Engineer: The target is ferredoxin:thioredoxin reductase, or possibly one domain of it.
Target sequence: MNGIEEARRFVERVARRRGWAINPDERFVSFLVEGLARQRDRHGYYLCPCRESWEDREKDRDVVCPCVYAEADIAEYGQCFCGLFFSREAAREGREARSIPERRPPERCP
Starting binder: SLKREVELTMEAKVDAELLRRLAEFFKEKGIEDVSFYIEPVRRNPAAQILFLKIKEEDYEEVERFLEEVAQ

Here is the predicted structure of the unmutated complex.
Amino acid sequence: MNGIEEARRFVERVARRRGWAINPDERFVSFLVEGLARQRDRHGYYLCPCRESWEDREKDRDVVCPCVYAEADIAEYGQCFCGLFFSREAAREGREARSIPERRPPERCP
Amino acid sequence: SLKREVELTMEAKVDAELLRRLAEFFKEKGIEDVSFYIEPVRRNPAAQILFLKIKEEDYEEVERFLEEVAQ
């Protein structure tokens, strides 16, 4: 089974269901999809590739892709934390993914 | 040798900007089959350990780039 293809299809399903764009930077998205596939391999779930793991699905649930912070980050900054998903407007404008503030409360981090 | 993989690590603030720079570098150099994950740095909560799994043949070029990025 090609885990990278599964992760790509997962990302496409998320974007479709939430009404988000996928970052149009195809090389960056491919790299992030590789990271998601790796997280699925390591933990058994699509943990955000930019976040650390508790090694516990329950404690990690807020940052399993799409993380619970993504909607607010996309609304405020045009992108989610790792830069995988964009607002449709940010994608049309050709914005590049950038560092944004961490919305995850410190007490929720490992 | 072509099937051998090795890991490289760096301590850095791992965010979208760093990952985008890495993706650009890999694409520009034609380096494929790279995966990554991160782990915490206990003594430094502002940074992580980035683990890159790469082909052995790409090791020196990637290591050199990571040293430049870490500067």
Every structure and every change in binding discussed here is calculated, not measured in a laboratory. The first step is Glu17Gly, in the binder's helix 1. What does it do?

Analyst: Predicted affinity increases plainly, so Gly17 joins the parent. Glu17 only grazes the target's Ser99, and Gly17 makes equally light contact with Arg98 and Ser99. The clearer change is next door: binder Asp15, already hydrogen-bonded to Ser99, now also packs against it. Removing a bulky side chain may give Asp15 more room there.

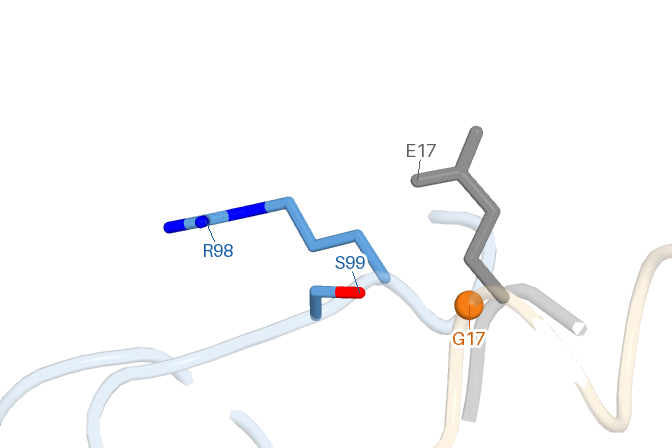
Glu17Gly beside target residues Arg98 and Ser99, with the old side chain gray, the new one orange and the target blue. The close-ups each come from a single predicted structure, whose polar contacts are dashed; the text goes by what most predictions agree on, which may be fewer bonds.

Engineer: Next is Ile38Val, on strand 2 of the binder. How does the smaller side chain do?

Analyst: Computed binding stays about level, and the parent keeps Ile38. Isoleucine packs on the target's Cys50, Arg51 and Glu52, while Val38 reaches only Glu52, and binder Gln48 loses its hydrogen bond to Glu52. Val14 and Asp15 pick up contacts with Cys50 and Phe81, which may offset the loss of a slightly smaller greasy side chain.

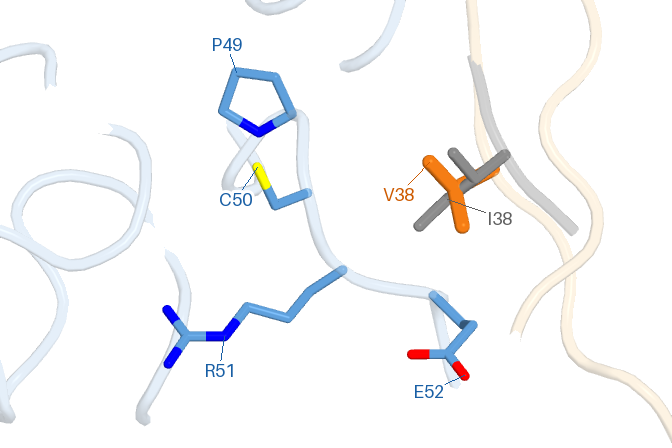
Ile38Val near target residues Pro49, Cys50, Arg51 and Glu52.

Engineer: Now two substitutions together: Lys27Ile in helix 1 and Tyr37Ser on strand 2.

Analyst: Predicted affinity falls, and neither is kept. Ile27 still packs on the target's Arg27, as the lysine does. Ser37 still touches Arg38 and Arg42 and adds a hydrogen bond to Arg38, but it lacks the tyrosine's broad aromatic surface. Elsewhere, Val34 loses Phe31 and Ser35 loses its hydrogen bond to Arg38. The smaller surface at 37 is a plausible cause, though the pair can't be separated.

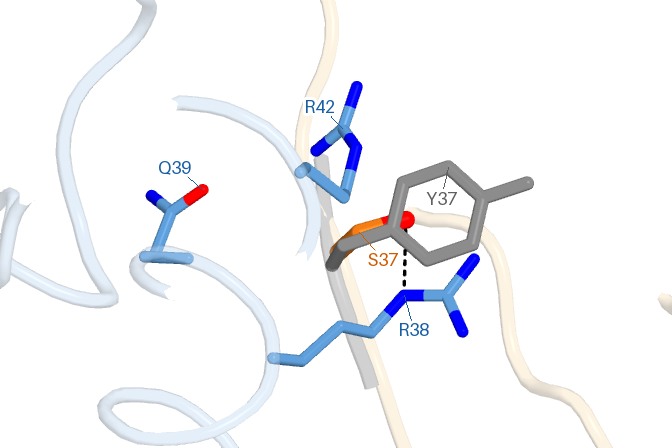
Tyr37Ser near target residues Arg38, Gln39 and Arg42.

Engineer: Another pair: Leu19Ile in helix 1 and Pro40Arg on strand 2.

Analyst: The predicted effect is strongly negative, so the parent is unchanged. The contacts don't explain it. Ile19 still packs on the target's Phe28 and Phe31 and adds Leu32, while Arg40 stays against Glu52, a partner of opposite charge. One possibility is that branched isoleucine fits this helix position less well than leucine, but the step doesn't show which substitution does the harm.

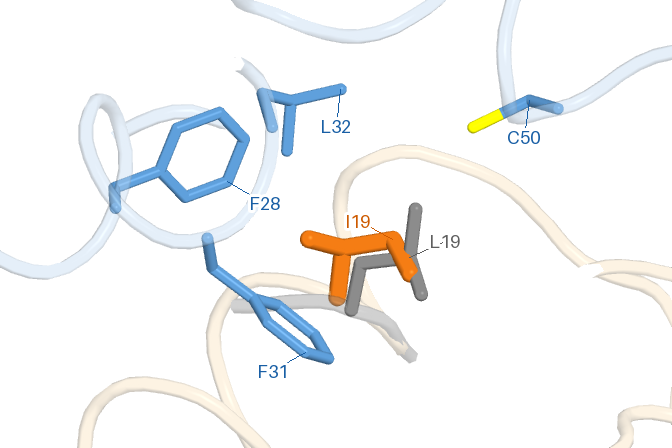
Leu19Ile near target residues Phe28, Phe31, Leu32 and Cys50.

Engineer: What about Lys27Met in helix 1 with Lys53Arg on strand 3?

Analyst: Computed binding barely moves, and the parent stands. Met27 packs on the target's Arg27 just as Lys27 does. At position 53, arginine replaces lysine, so a positive charge still sits close to the target's positive Arg38. Methionine removes one positive charge facing Arg27 but the other clash remains, which fits a flat result.

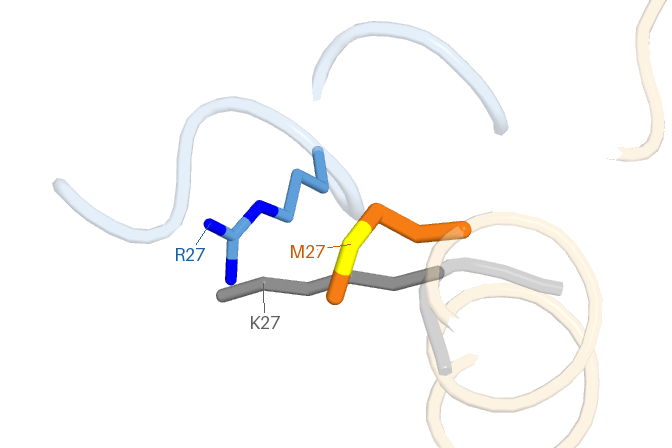
Lys27Met near target residue Arg27.

Engineer: Then Arg20Phe, in helix 1, where the parent's arginine has a charged partner.

Analyst: There is no real change in predicted affinity, and Arg20 stays in the parent. The arginine forms a salt bridge with the target's Glu96, hydrogen-bonds to the backbone of Ala97 and packs on Phe28. Phe20 gives up the polar links but still packs on Phe28 and Glu96. Aromatic contact with Phe28 may make up for the lost charge pairing.

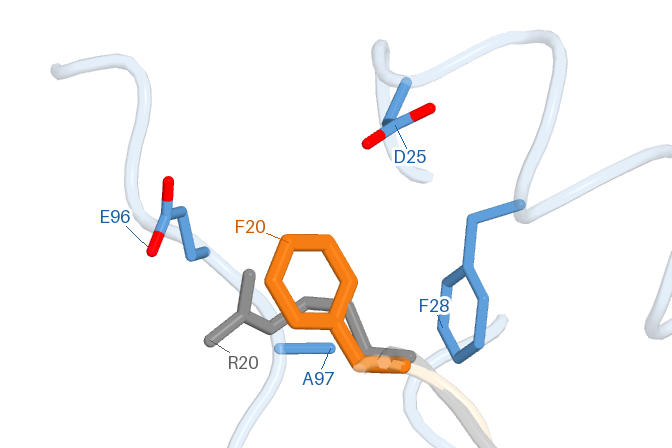
Arg20Phe near target residues Asp25, Phe28, Glu96 and Ala97.

Engineer: The next step combines Gly17Pro in helix 1 with Glu39Met on strand 2.

Analyst: Predicted affinity holds roughly steady, so neither is adopted. Pro17 packs more fully on the target's Arg98 and Ser99 than Gly17 does. Met39 loses the salt bridge between Glu39 and the target's Arg42, leaving only slight contact. Ala16 also shifts from Cys82 toward Ala97 and Arg98. The gain at 17 may balance the lost charge pair at 39, but the two effects aren't separated here.

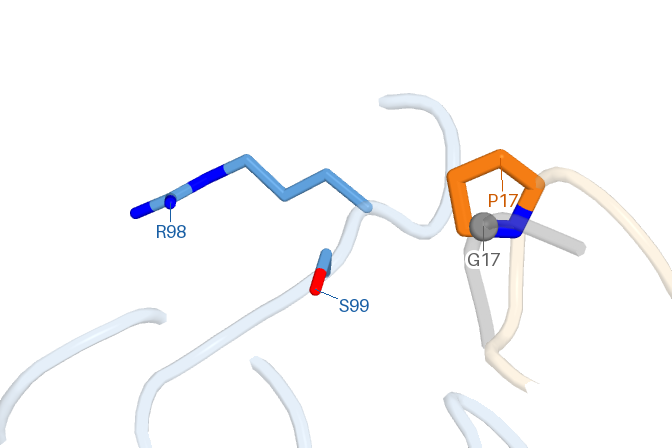
Gly17Pro near target residues Arg98 and Ser99.

Engineer: Phe36Ile on strand 2 comes with Gln48Lys on strand 3. What happens?

Analyst: Computed binding goes down sharply, and the parent is retained. Phe36 packs on the target's Phe31, Gly35 and Pro49, whereas Ile36 keeps only Phe31. Leu19 and Leu22 lose their contact with Phe31 too. Lys48 gives up Gln48's hydrogen bond to Glu52 but still packs there and on Arg51. Losing a large aromatic side chain from a greasy patch is the likelier problem, although Lys48 may contribute.

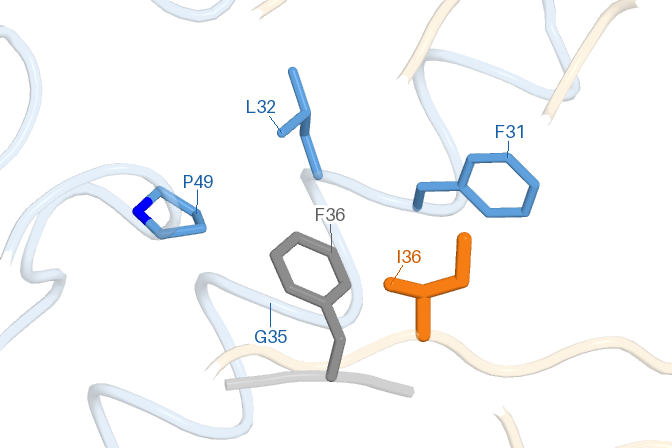
Phe36Ile near target residues Phe31, Leu32, Gly35 and Pro49.

Engineer: Consider Leu19Phe in helix 1 along with Ile38His on strand 2.

Analyst: Predicted affinity decreases, and both are dropped. Phe19 leaves the target's Phe28, keeps Phe31 and reaches Leu32 and Cys50. His38 forms hydrogen bonds to Glu52 and to the backbone of Pro49 but no longer packs on Cys50 or Arg51. Phe36 also loses Pro49, and Val34 loses Phe31. New polar links may not repay the disturbed greasy packing, and the blame can't be divided.

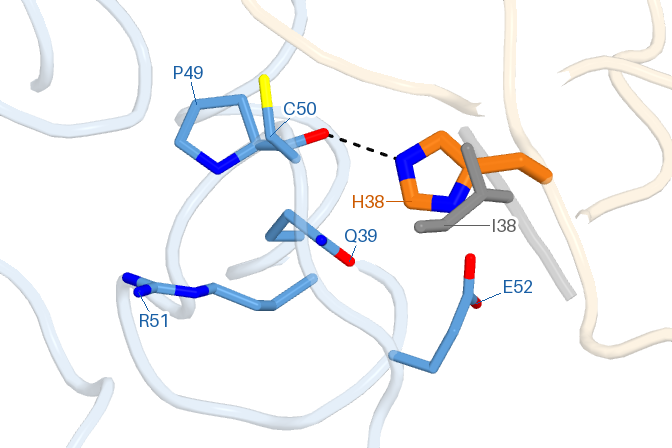
Ile38His near target residues Gln39, Pro49, Cys50, Arg51 and Glu52.

Engineer: Val14Ser is a single substitution in the loop before helix 1.

Analyst: The predicted effect is strongly negative, so Val14 stays. Yet the valine only brushes the target's Cys50 and Phe81, and Ser14 still brushes Cys50. So small a change in contact doesn't account for so large a drop. Swapping a greasy side chain for a polar one may matter within the binder itself, but that is a guess.

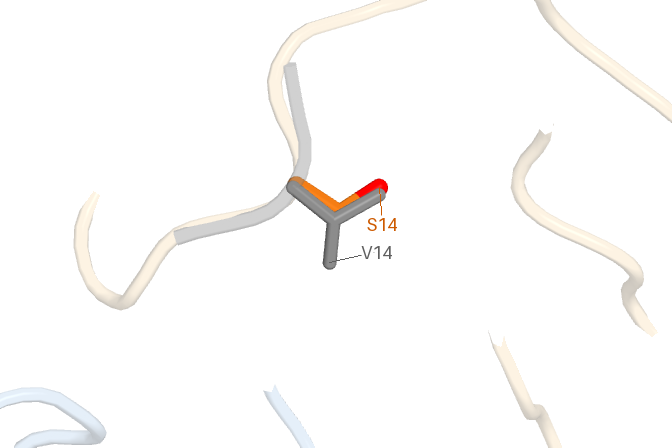
Val14Ser in the binder's loop, with no target residue close enough to be drawn.

Engineer: Now Asp15Asn, in the same loop, paired with Arg20Gln in helix 1.

Analyst: Computed binding drops by a large margin, and the parent is unchanged. Asn15 keeps both the hydrogen bond to the target's Ser99 and the packing on it. Gln20 loses the salt bridge with Glu96 and the link to Ala97, but gains a hydrogen bond to Asp25 and still packs on Phe28. Asp15's negative charge may matter, though the listed contacts don't show how, and either substitution could be responsible.

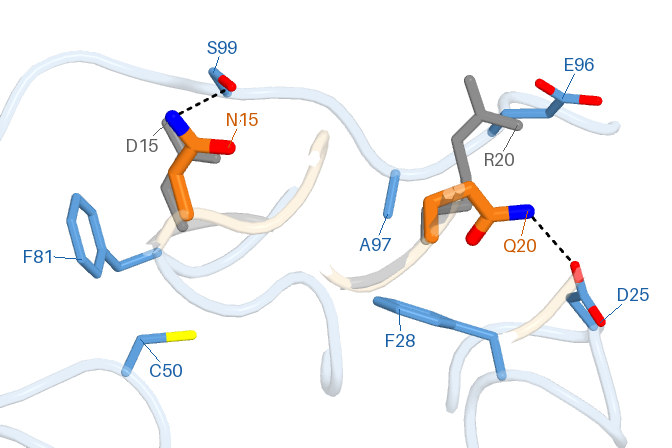
Asp15Asn and Arg20Gln near target residues Asp25, Phe28, Cys50, Phe81, Glu96, Ala97 and Ser99.

Engineer: Two charge reversals come next: Glu24Arg in helix 1 and Lys53Asp on strand 3.

Analyst: Predicted affinity rises plainly, and both enter the parent beside Gly17. Lys53 sits near the target's Arg38, positive against positive, while Asp53 forms a salt bridge with it. Glu24 lies near the negative Glu96, and Arg24 removes that repulsion without yet making a steady contact. Binder Lys13 also gains a salt bridge with Glu52. Better charge matching is the natural reading, with credit shared between the two.

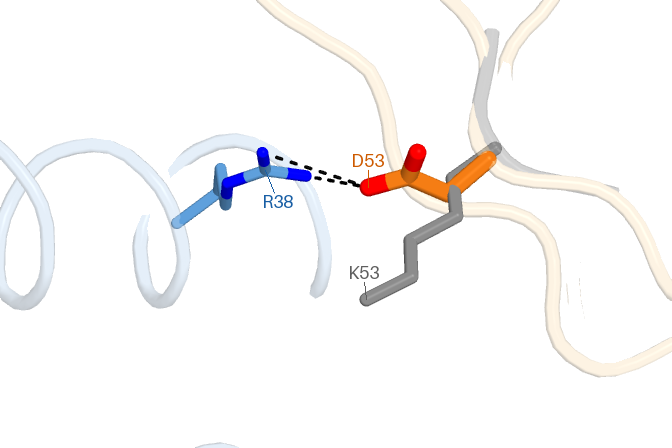
Lys53Asp near target residue Arg38.

Engineer: On that new parent, Ala23His puts a larger side chain in helix 1.

Analyst: Predicted affinity falls, so Ala23 is kept. Alanine packs on the target's Phe28 and Phe31. His23 keeps both, adds Arg27 and hydrogen-bonds to that residue's backbone, yet Leu22 loses Phe31. The extra bulk may push the neighboring packing out of place, a cost that the added contacts don't cover.

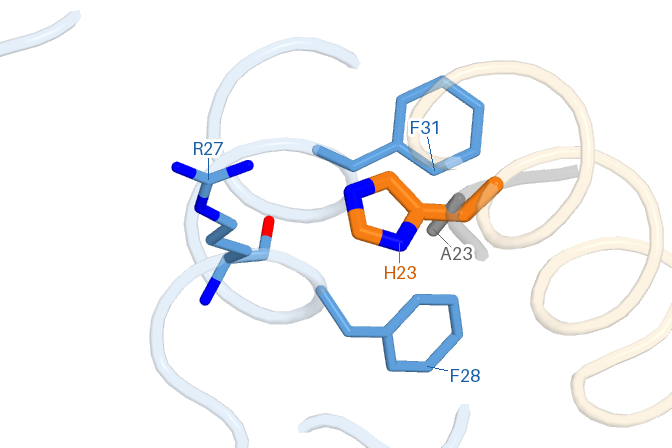
Ala23His near target residues Arg27, Phe28 and Phe31.

Engineer: What if Ala23His is joined by Ser35Thr, on strand 2?

Analyst: The predicted effect is negative again, this time strongly, and the parent holds. His23 now touches only Phe31 on the target. Thr35 has no steady contact, whereas Ser35 hydrogen-bonds to Arg38. Lys13 loses its salt bridge with Glu52, and Leu22 and Lys27 lose contacts as well. The bulk of His23 remains a likely burden, but this step can't say what Thr35 does alone.

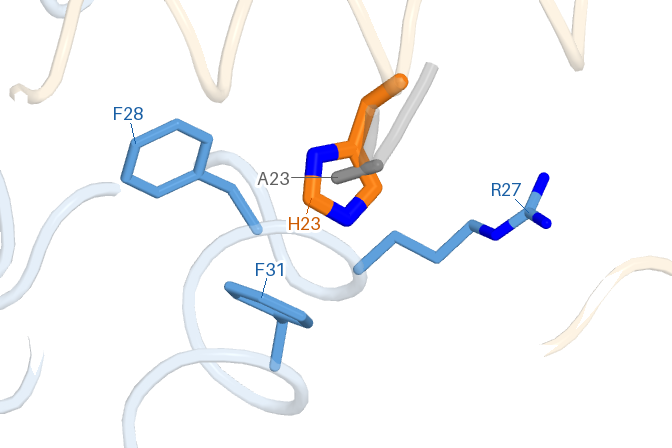
Ala23His, from the step that also carries Ser35Thr, near target residues Arg27, Phe28 and Phe31.

Engineer: Glu39Met returns, now by itself on strand 2.

Analyst: Computed binding goes down, and Glu39 stays. The salt bridge with the target's Arg42 is replaced by faint contact with Arg42 and Glu52. An uncharged side chain can't pair with arginine's positive charge, which probably explains the loss. The earlier level result came with Pro17 and on an older parent, so it doesn't contradict this one.

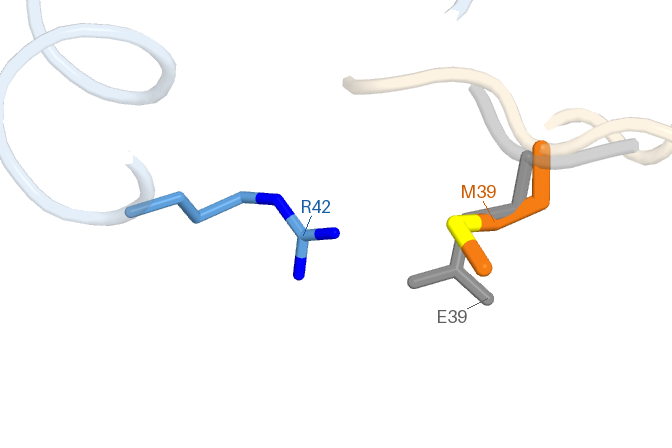
Glu39Met near target residue Arg42.

Engineer: Ala16Glu in helix 1 is paired with Pro40Thr on strand 2.

Analyst: Predicted affinity falls steeply, and neither is carried forward. In the parent, Ala16 packs on the target's Cys82 and Pro40 on Glu52. The model of this variant doesn't settle on a trustworthy binding arrangement, so its new contacts can't be read. A large, charged glutamate may fit poorly where a small alanine sits, but Thr40 could also be at fault.

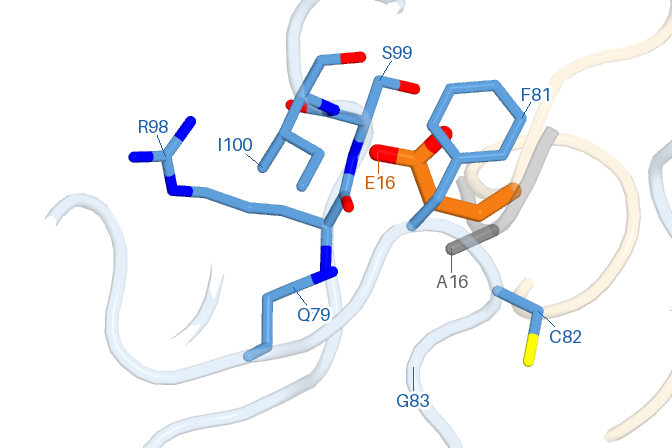
Ala16Glu laid onto the earlier design's pose, near target residues Gln79, Phe81, Cys82, Gly83, Arg98, Ser99 and Ile100.

Engineer: Arg20Gln is now tried without a partner.

Analyst: Computed binding is essentially unchanged, and the parent keeps Arg20. Gln20 loses the salt bridge with Glu96 and the hydrogen bond to Ala97's backbone, retaining only its packing on Phe28. That shared contact may be what counts, since Phe20 keeps it too. The result also shifts suspicion for the earlier steep loss toward Asp15Asn, although the parent has changed since.

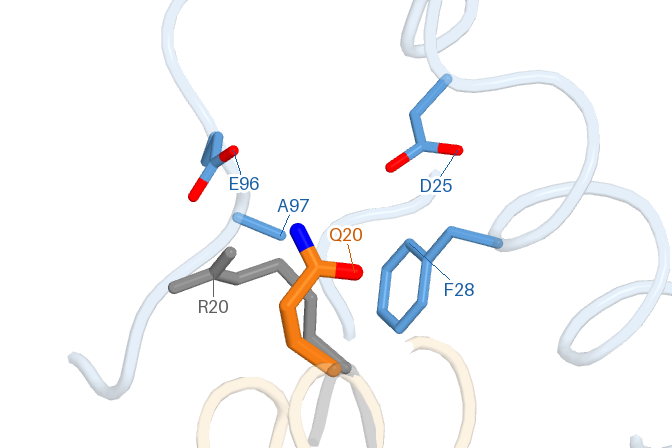
Arg20Gln, tried alone, near target residues Asp25, Phe28, Glu96 and Ala97.

Engineer: And Arg20Gln together with Ser35Thr?

Analyst: Predicted affinity increases plainly, and both join the parent. Gln20 packs on the target's Phe28 and hydrogen-bonds to Asp25. Thr35 trades Ser35's hydrogen bond to Arg38 for packing on Glu34. Leu19 gains Leu32 but loses Phe28, and Ile31's backbone hydrogen-bonds to Arg27. Replacing a positive side chain with a neutral one may ease the fit around position 20, but Gln20 alone is neutral in effect, so the gain belongs to the pair or to Thr35.

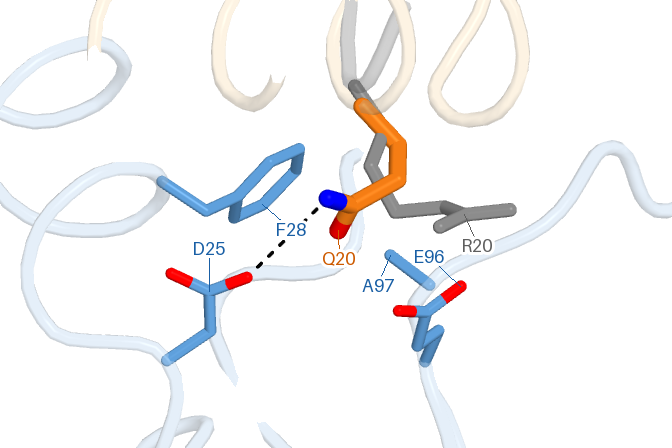
Arg20Gln, from the step that also carries Ser35Thr, near target residues Asp25, Phe28, Glu96 and Ala97.

Engineer: Which design finishes best?

Analyst: This last one, carrying Glu17Gly, Arg20Gln, Glu24Arg, Ser35Thr and Lys53Asp. Its predicted affinity is far above the starting binder's, and its modelled interface is confident. Arg24 now forms a salt bridge with the target's Glu96, the residue Arg20 used to hold.
Final binder: SLKREVELTMEAKVDAGLLQRLARFFKEKGIEDVTFYIEPVRRNPAAQILFLDIKEEDYEEVERFLEEVAQ

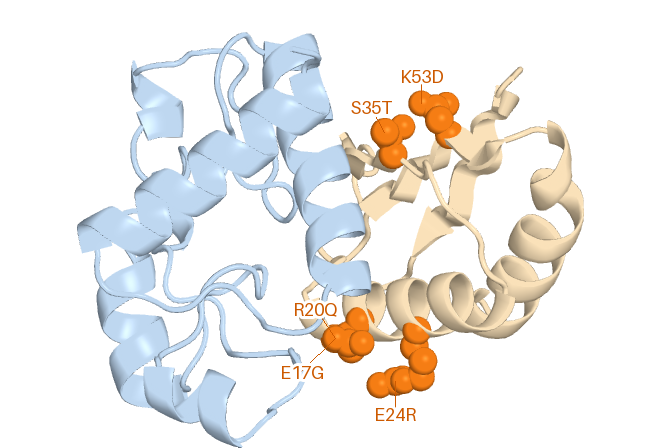
The whole final complex, with the target pale blue, the binder pale orange and the side chains that differ from the start shown as orange spheres.

Engineer: What does this target want from a binder?

Analyst: The predictions favor a greasy core set against the target's Phe28, Phe31 and Leu32, ringed by matched charges. Leu19, Leu22, Phe26 and Phe36 supply the core, though 22 and 26 are never varied. Leucine looks best at 19 and phenylalanine at 36, with some doubt because their replacements always come in pairs. Ala23 should stay small, and probably Ala16 too. Position 38 accepts isoleucine or valine, while histidine is doubtful.

Around that core, the target's arginines favor negative partners: Glu39 for Arg42 and Asp53 for Arg38. Its Glu96 and Glu52 suit positive ones, such as Arg24 and Lys13. Position 20 is tolerant as long as it packs on Phe28. Tyr37, Pro40 and Gln48 are safer left alone, though no step isolates them. Asp15 probably is as well, and Val14 clearly is, for reasons the contacts don't reveal. What to avoid is like charge facing like, extra bulk at 23, and trading greasy packing for a few new hydrogen bonds.